A binder for this site on methylated-DNA--[protein]-cysteine S-methyltransferase, from the Patescibacteria group, has to handle grease and charge together. The target offers hydrophobic side chains to be covered, but among them stand lysines, which are costly to strip of water without a polar partner.

Target: MTSFQKRVYEVVKKIPRGKVLTYKEIAQKIGSPNSARAVGSALNKNYNSKIPCHRVIRSDGKIGKYNRGSKKKINLLKKEGAF

Starting antibody Fv: VH: DVQLQESGPSLVKPSQTLSLTCSVTGDSKSINRLSWIRKFPGNRLEYMGYVTRDGDTGYNPSLKSRISITRDTSKNQYYLDLNSVTTEDTATYYCANLPDDYWGQGTLVTVSA VL: DIVLTQSPATLSVTPGNSVSLSCRASQSDDYFIHWYQQKSHESPRLLIKYDDERVSGIPSRFRGRGRGTRFRLSINSVETEDFGMYFCQQFNIFLPTFGGGTKLEIK

The two are predicted to dock like this:
């Protein structure tokens, strides 16, 4: 696991239930403000269920319907009160 | 379940602030975010913005400089303030909990000199 | 900004006939669409969520589908209670967007 991945996961694990952060916000918080795409890649590689990757969304608020697990992500966010 | 009801003036003069209240009864704790939507005389709908249970807001960019959405959780009330109104702000205003499909009955606000 | 274009603006139909209402997104990304109905003097009512999931209690004559930027709401054998406005809405975590609406009226 790379140093970059560890920094991403440390920020993401702290996102409370009912809250979200954007990929861009994660990139800024880890000191790599232009790395939003790499943040997304790091989250896709995560197998640790304690990391709430579903709480990270695009800055435009869109969730693509053909992305794997998109309905599951939407349902989790709604259950958690994020929207 | 949850019931939403809008209240406030039905007539506002141009340049004034339009202020509306959304009162929530029933299972008010099930509301995670409260939205304001308006319907213009031509039957067009516009999503205005929201406030969450924790006070986070999001506003339609077309209204961003004029709109404020707030809440008072102790009163189960949510508020819409729209500054510097013109006749083009004449509409029926709804509060809603979306997508759970809870809507108020709507209140018509006319902006006229 | 995404724009949802609904057509036709007005659709006249004799009860018993079937209709299809169109909603087209201005962007090519595949997004979920909800469909709302609003009858005169009523608040909007959710019919279809996430392109094709009928809300509990909505009659089976209402069907939604979407592919790419094109979305449709079909109403088989229109009933007199179906007349009113129909809006598509793009799902968005922050700020959803409504289409301009289609008025379904008696022919």
């Amino acid at each position: 696991m790379t140093s970059f991945q560890k920094r991403v996961y440390e920020v993401v694990k702290k996102i409370p239930r009912g809250k979200v952060l954007t990929y861009k916000e994660i990139a800024q918080k880890i000191g790599s403000p232009n790395s939003a795409r790499a943040v997304g890649s790091a989250l896709n590689k995560n197998y640790n269920s304690k990391i709430p990757c579903h709480r990270v969304i695009r800055s435009d608020g869109k969730i693509g319907k053909y992305n794997r697990g998109s309905k599951k992500k939407i349902n989790l966010l709604k259950k958690e009160g994020a929207f | 379940d949850v019931q939403l009801q809008e209240s406030g003036p039905s007539l506002v003069k141009p340049s004034q602030t339009l202020s509306l209240t959304c009162s929530v009864t029933g299972d008010s704790k099930s509301i995670n975010r409260l939205s304001w939507i308006r319907k213009f005389p031509g039957n067009r709908l516009e999503y205005m913005g929201y406030v969450t249970r924790d006070g986070d807001t999001g506003y339609n960019p077309s209204l961003k400089s004029r709109i404020s959405i707030t809440r008072d959780t102790s009163k189960n009330q949510y508020y819409l303030d729209l500054n510097s109104v013109t006749t083009e702000d004449t509409a029926t205003y709804y509060c809603a909990n979306l997508p759970d499909d809870y809507w108020g009955q709507g209140t018509l606000v006319t902006v006229s000199a | 900004d995404i724009v949802l274009t609904q057509s036709p603006a007005t659709l006249s139909v004799t009860p018993g006939n079937s209709v299809s209402l169109s909603c087209r997104a201005s962007q090519s990304d595949d997004y979920f669409i909800h469909w709302y109905q609003q009858k005169s003097h009523e608040s909007p009512r959710l019919l279809i969520k996430y392109d094709d999931e009928r809300v509990s209690g909505i009659p089976s004559r209402f069907r939604g589908r979407g592919r790419g930027t094109r979305f449709r709401l079909s109403i088989n054998s229109v009933e007199t209670e179906d007349f009113g406005m129909y809006f598509c809405q793009q799902f968005n975590i922050f700020l959803p967007t409504f289409g301009g609406g289609t008025k379904l009226e008696i022919k």

All structures and outcomes here are computed, not measured, so real binding may differ. Numbering runs sequentially along each chain. Antibody residues are marked VH or VL, and unmarked residues are the target's.

At the start, CDR-L3 lies against V20, I57, G61, I63, I74 and F83. The heavy chain meets the target's C-terminal loop, and antibody carboxylates pair with K19, K65, K71 and K78.

The first variant is VH R33->L + VL F91->W. Predicted binding is greatly diminished by it. VH R33, in CDR-H1, hydrogen-bonds to the A82 backbone and rests against F83, while VL F91, in CDR-L3, spans I74 and F83. Leucine cannot make that bond, and tryptophan may crowd the site, but the variant yields no reliable pose to check.

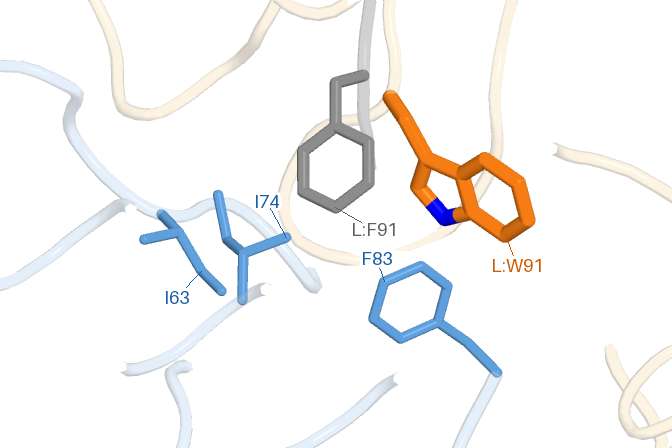
VL F91->W overlaid on the earlier pose near I63, I74 and F83, with the old side chain gray, the new one orange and target residues blue. In every panel, a dashed line is a polar contact in that particular model; the text counts only contacts that most of the models share.

VL Y50->I + VL F94->Y is likely a major setback for affinity. VL Y50, in CDR-L2, covers I74, and VL F94, in CDR-L3, lies on V20, I57 and G61. The model cannot place this variant with confidence. Possibly the first substitution removes a useful flat face, or the second pushes a hydroxyl into nonpolar surroundings.

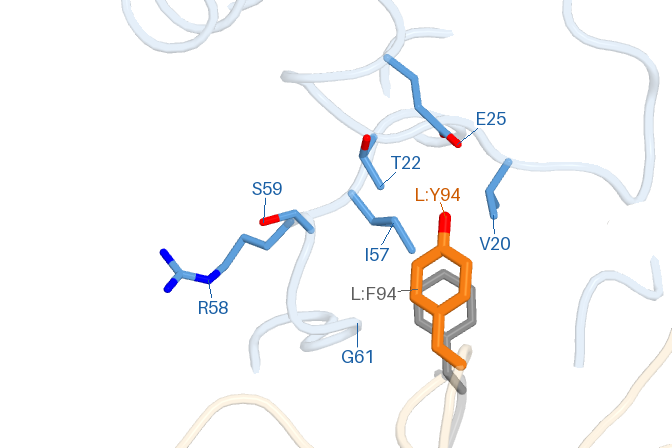
VL F94->Y near V20, T22, I57 and G61.

Here's my read on VL Y50->H + VL F91->I: a large predicted loss in affinity. Both original rings touch I74, and no dependable pose emerges without them. Histidine is smaller and more polar than tyrosine, and isoleucine is shorter than phenylalanine, so I74 may be left poorly covered.

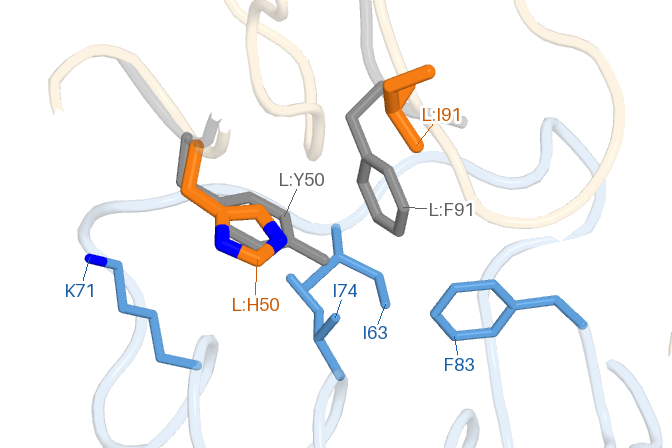
VL Y50->H + VL F91->I overlaid on the earlier pose near I63, K71, I74 and F83.

VH R33->W + VL F94->L is predicted to bind far more weakly than the best design so far. Its placement is uncertain. Tryptophan may be unable to reach the A82 backbone as arginine does, and leucine, though hydrophobic, offers V20 and I57 less surface than a ring.

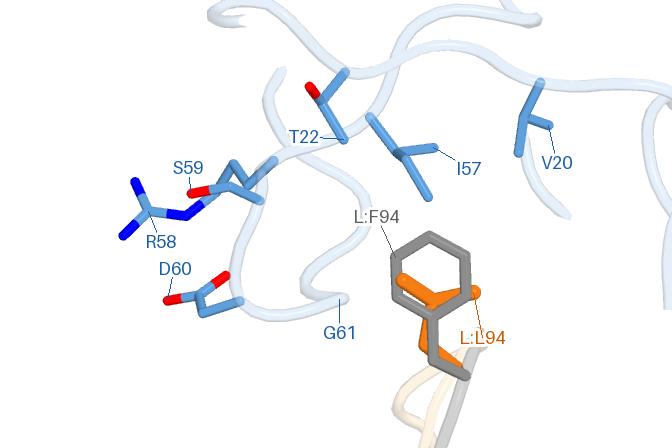
VL F94->L near V20, I57 and G61.

With VL Y31->P + VL F91->Y + VL F94->L, the best design so far is expected to remain much the better binder. Proline removes the CDR-L1 ring that leans on K62 and constrains the backbone, while both CDR-L3 phenylalanines change too. With no trustworthy pose, the damage cannot be apportioned.

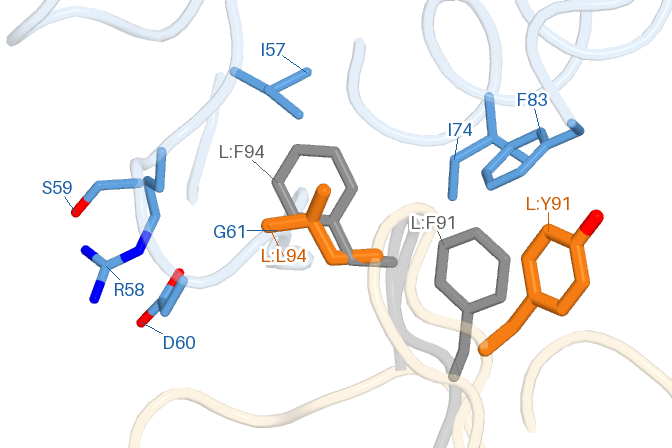
VL F94->L + VL F91->Y near I57, G61, I74 and F83.

Next comes VH D56->N + VL D30->E + VL Y31->H. Modelled binding is diminished. Asparagine gives up the charge that pairs VH D56, in CDR-H2, with K19. In CDR-L1, glutamate lengthens a residue lying against K65 and Y66, and histidine shrinks the ring on K62. The lost salt bridge is one possible cause, but the new contacts are unresolved.

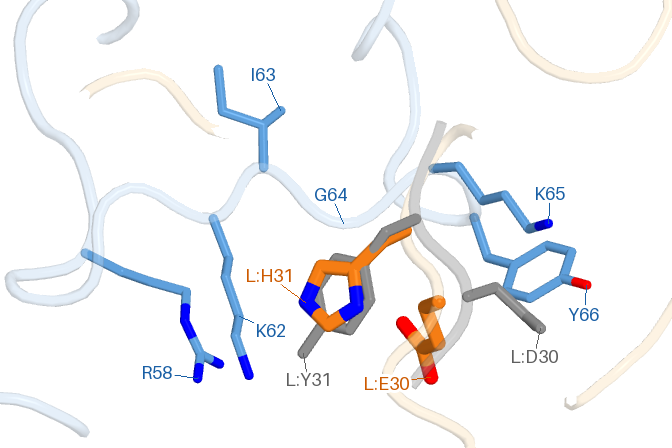
VL D30->E + VL Y31->H near K62, K65 and Y66.

VL F32->M + VL D51->S + VL F94->T is likely a severe setback for binding. It removes the CDR-L1 ring on K65, K71 and I74, the CDR-L2 salt bridge to K65, and the ring on V20 and I57. No convincing complex forms in the model, perhaps because so much flat hydrophobic surface disappears at once.

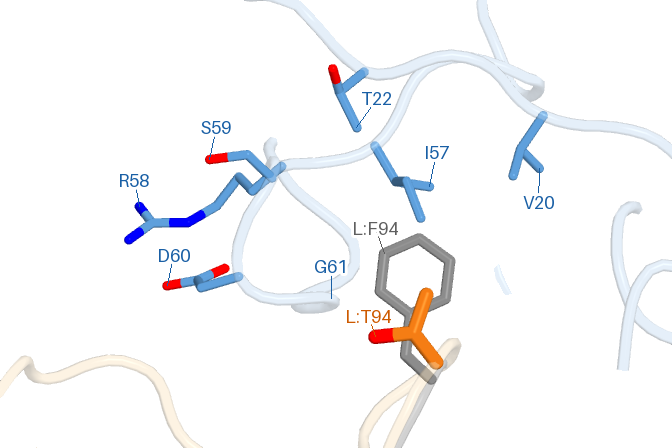
VL F94->T near V20, I57 and G61.

My read on VH P99->E + VL F32->W is a probable gain in affinity. In CDR-H3, VH E99 keeps proline's contact with F83 and adds a hydrogen bond from its own backbone to K78. VL W32 meets the same K65, K71 and I74 with a broader ring. Nearby, VL D30 gains contact with G64 but loses its backbone-to-backbone bond with K65, and VL F94 reaches S59. A freer CDR-H3 backbone or fuller packing could explain the gain. Both substitutions are carried forward.

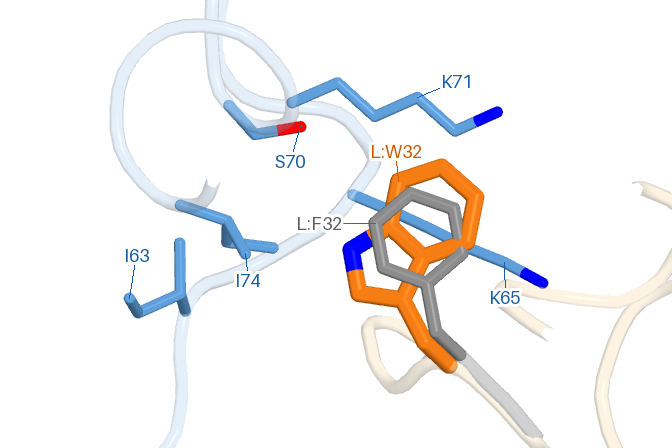
VL F32->W near K65, K71 and I74.

Against this new best design, VH L34->V + VH E99->A + VL D30->E is predicted to be far stronger. VH A99 keeps the backbone bond to K78 and the F83 contact, and now also nestles against K78, suggesting that this position needs no charge. VL E30 retains hydrogen bonds to the K65 and Y66 backbone, while its packing shifts from G64 and Y66 to K65 and Y66. VH position 34 has no lasting target contact with either side chain, so any effect is presumably indirect.

These modest shifts do not explain so large a gain, particularly as VL K49 now sits near the like-charged K78. All three substitutions are kept. VL D30->E also appeared in a weaker variant earlier, a reminder that a group's result is no verdict on each member.

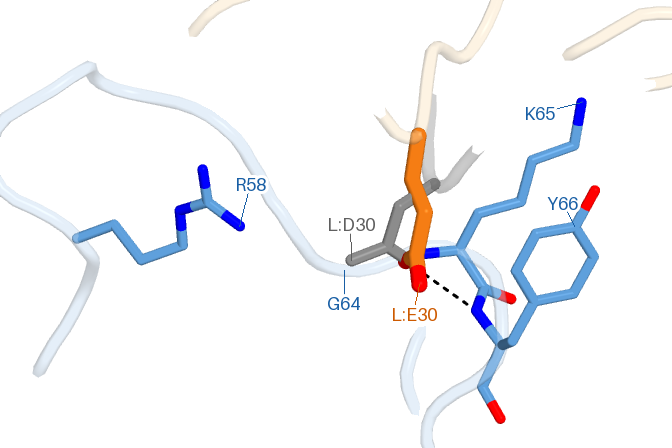
VL D30->E near G64, K65 and Y66.

If VH D54->Y + VH A99->N goes ahead, the best design so far is expected to bind much better than the result. VH Y54, in CDR-H2, touches G18 and K19 but forfeits the salt bridge to K19. VH N99 keeps alanine's contacts and adds a hydrogen bond to the F83 backbone, while VL W32 loses one it had been making to the I63 backbone. The added contacts apparently fail to repay the lost polar ones.

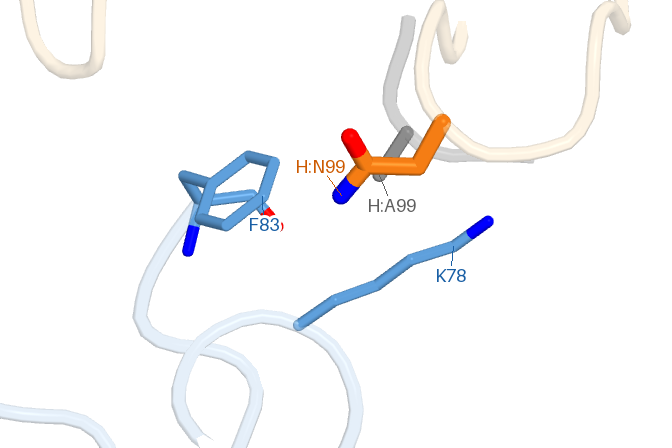
VH A99->N near K78 and F83.

Consider VH R33->E + VL W32->F. Predicted binding falls sharply, and no clear pose remains. Glutamate cannot donate a hydrogen bond to A82, and its charge may be unwelcome near the target's C-terminus. Phenylalanine served in the starting design, but lacks the indole NH that can bond to I63.

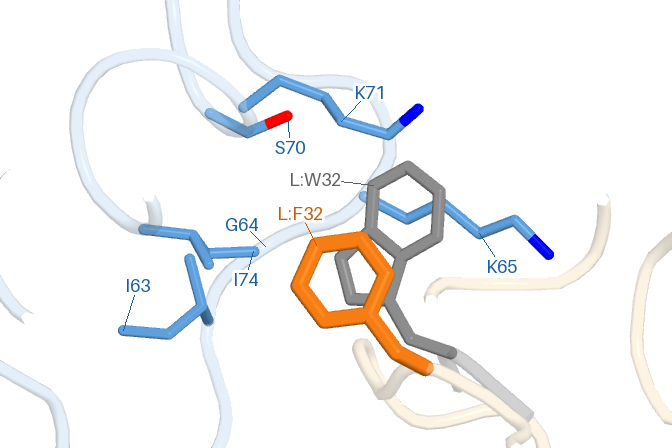
VL W32->F overlaid on the earlier pose near I63, K65, K71 and I74.

VH D100->R + VL Y31->W is likely a large step back in affinity. VH D100, in CDR-H3, forms a salt bridge with K78, whereas arginine hardly meets that lysine, plausibly through repulsion. VL W31 still leans on K62 but loses tyrosine's hydrogen bonds with K62 and K65. The bond from VL W32 to I63 goes too.

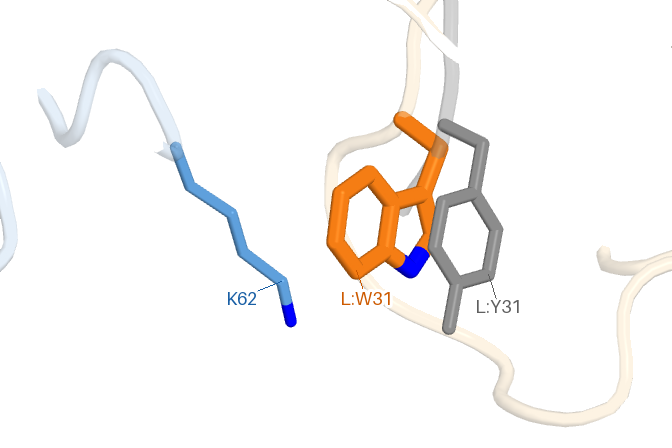
VL Y31->W near K62.

I read VH N32->Q + VH R33->W + VH A99->F as a steep predicted loss in affinity. The original residues cradle the target's tail, touching G81, A82 and F83. All three replacements are bulkier and may leave it too little room, though the model settles on no arrangement that would show this.

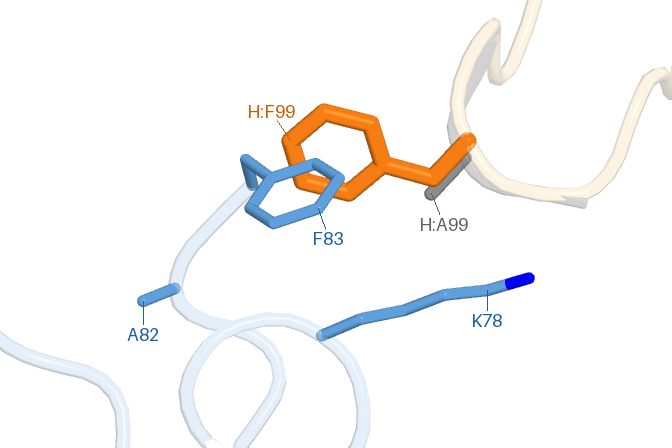
VH A99->F overlaid on the earlier pose near K78, A82 and F83.

Compared with the best design so far, VH N32->H + VL F94->N is computed to bind far more weakly. Histidine puts a ring where asparagine meets G81, and a small amide replaces the phenyl group on V20, T22, I57 and G61. The pose is again uncertain, but exposing that largely nonpolar patch is a plausible cost.

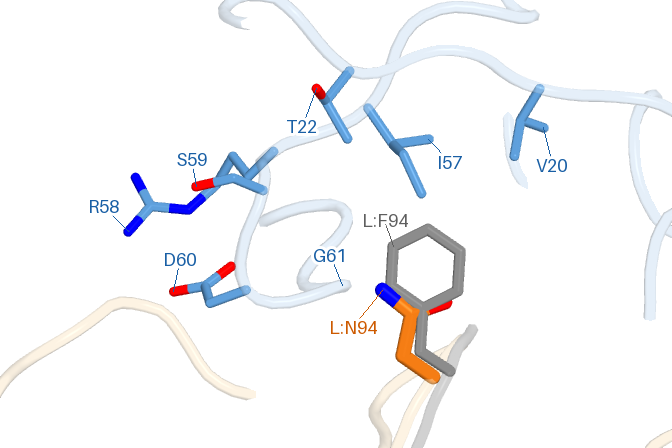
VL F94->N near V20, T22, I57 and G61.

Should VH R33->S + VL D29->L go ahead, the best design so far is expected to stay well in front as a binder. Serine is probably too short to replace arginine against A82 and F83. In CDR-L1, leucine removes an awkward approach to D60 but also a salt bridge to K62. No credible pose shows which matters more.

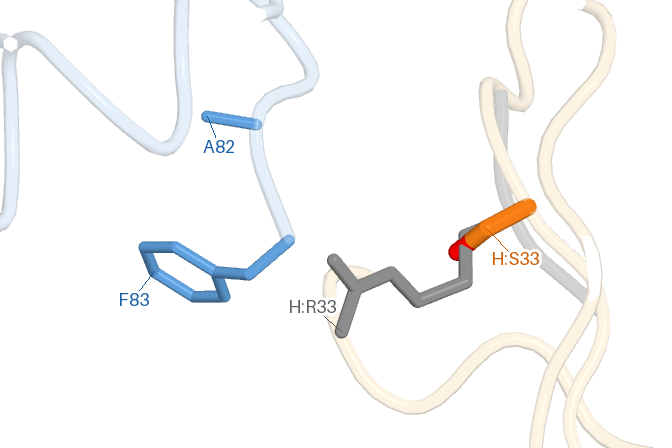
VH R33->S overlaid on the earlier pose near A82 and F83.

Here VH G58->K + VL D51->N is examined. Predicted binding is enhanced by it. VH position 58, in CDR-H2, has no steady contact before or after, and VL N51 gives up the K65 salt bridge. CDR-L1 meanwhile resettles: VL E30 trades its packing against K65 and Y66 for a hydrogen bond to S70, VL W32 reaches S70, and VL D29 presses against K62. This rearrangement may account for the gain, although neither substitution is tested alone. Both are kept.

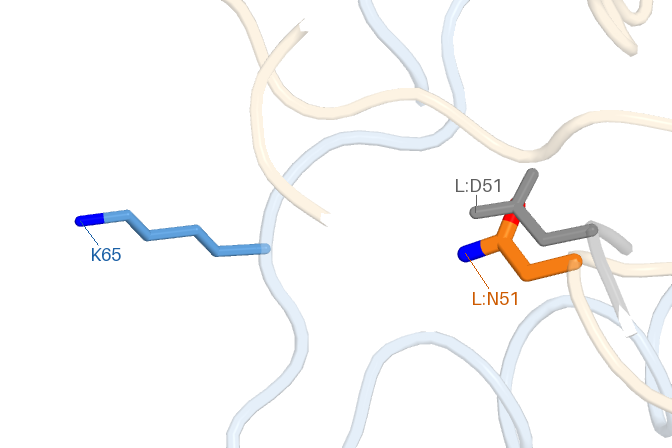
VL D51->N near K65.

That variant is the best overall, with a confidently modelled interface and far stronger predicted binding than the start. It carries VH L34->V + VH G58->K + VH P99->A + VL D30->E + VL F32->W + VL D51->N.

Final design: VH: DVQLQESGPSLVKPSQTLSLTCSVTGDSKSINRVSWIRKFPGNRLEYMGYVTRDGDTKYNPSLKSRISITRDTSKNQYYLDLNSVTTEDTATYYCANLADDYWGQGTLVTVSA VL: DIVLTQSPATLSVTPGNSVSLSCRASQSDEYWIHWYQQKSHESPRLLIKYNDERVSGIPSRFRGRGRGTRFRLSINSVETEDFGMYFCQQFNIFLPTFGGGTKLEIK

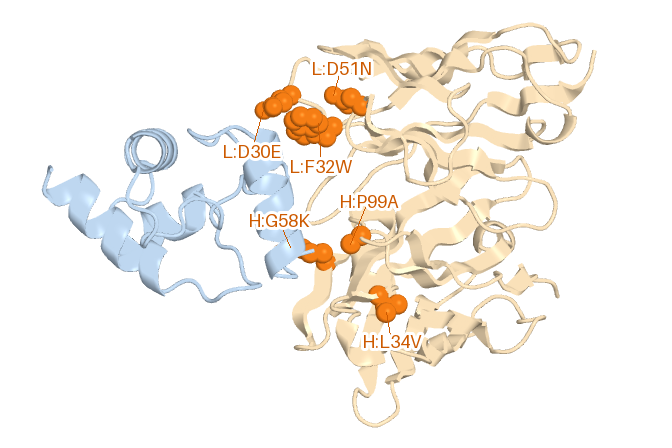
The whole final complex, with the target pale blue, the antibody pale orange and side chains that differ from the start as orange spheres.

Since substitutions always come in groups, the preferences of single positions remain inferences. The predictions favor a hydrophobic center, with VL F91, VL I93 and VL F94 covering V20, I57, I63, I74 and F83, and CDR-L3 hydrogen-bonding to the D60 and G61 backbone. They favor broad rings, VL W32 and VL Y50, against the helix bearing K71 and I74, and VL Y31 against K62. At the target's tail they favor the long hydrogen-bond donor VH R33, flanked by the compact VH N32 and VH A99.

Around the rim, they favor carboxylates: VH D54 and VH D56 for K19, VH D100 for K78, VL D29 for R58 and K62, and VL E53 for K71. The K65 salt bridge appears dispensable. They disfavor replacing VH R33 or the CDR-L3 phenylalanines, even with similar side chains, as well as crowding the tail or removing the acids that face K19 and K78.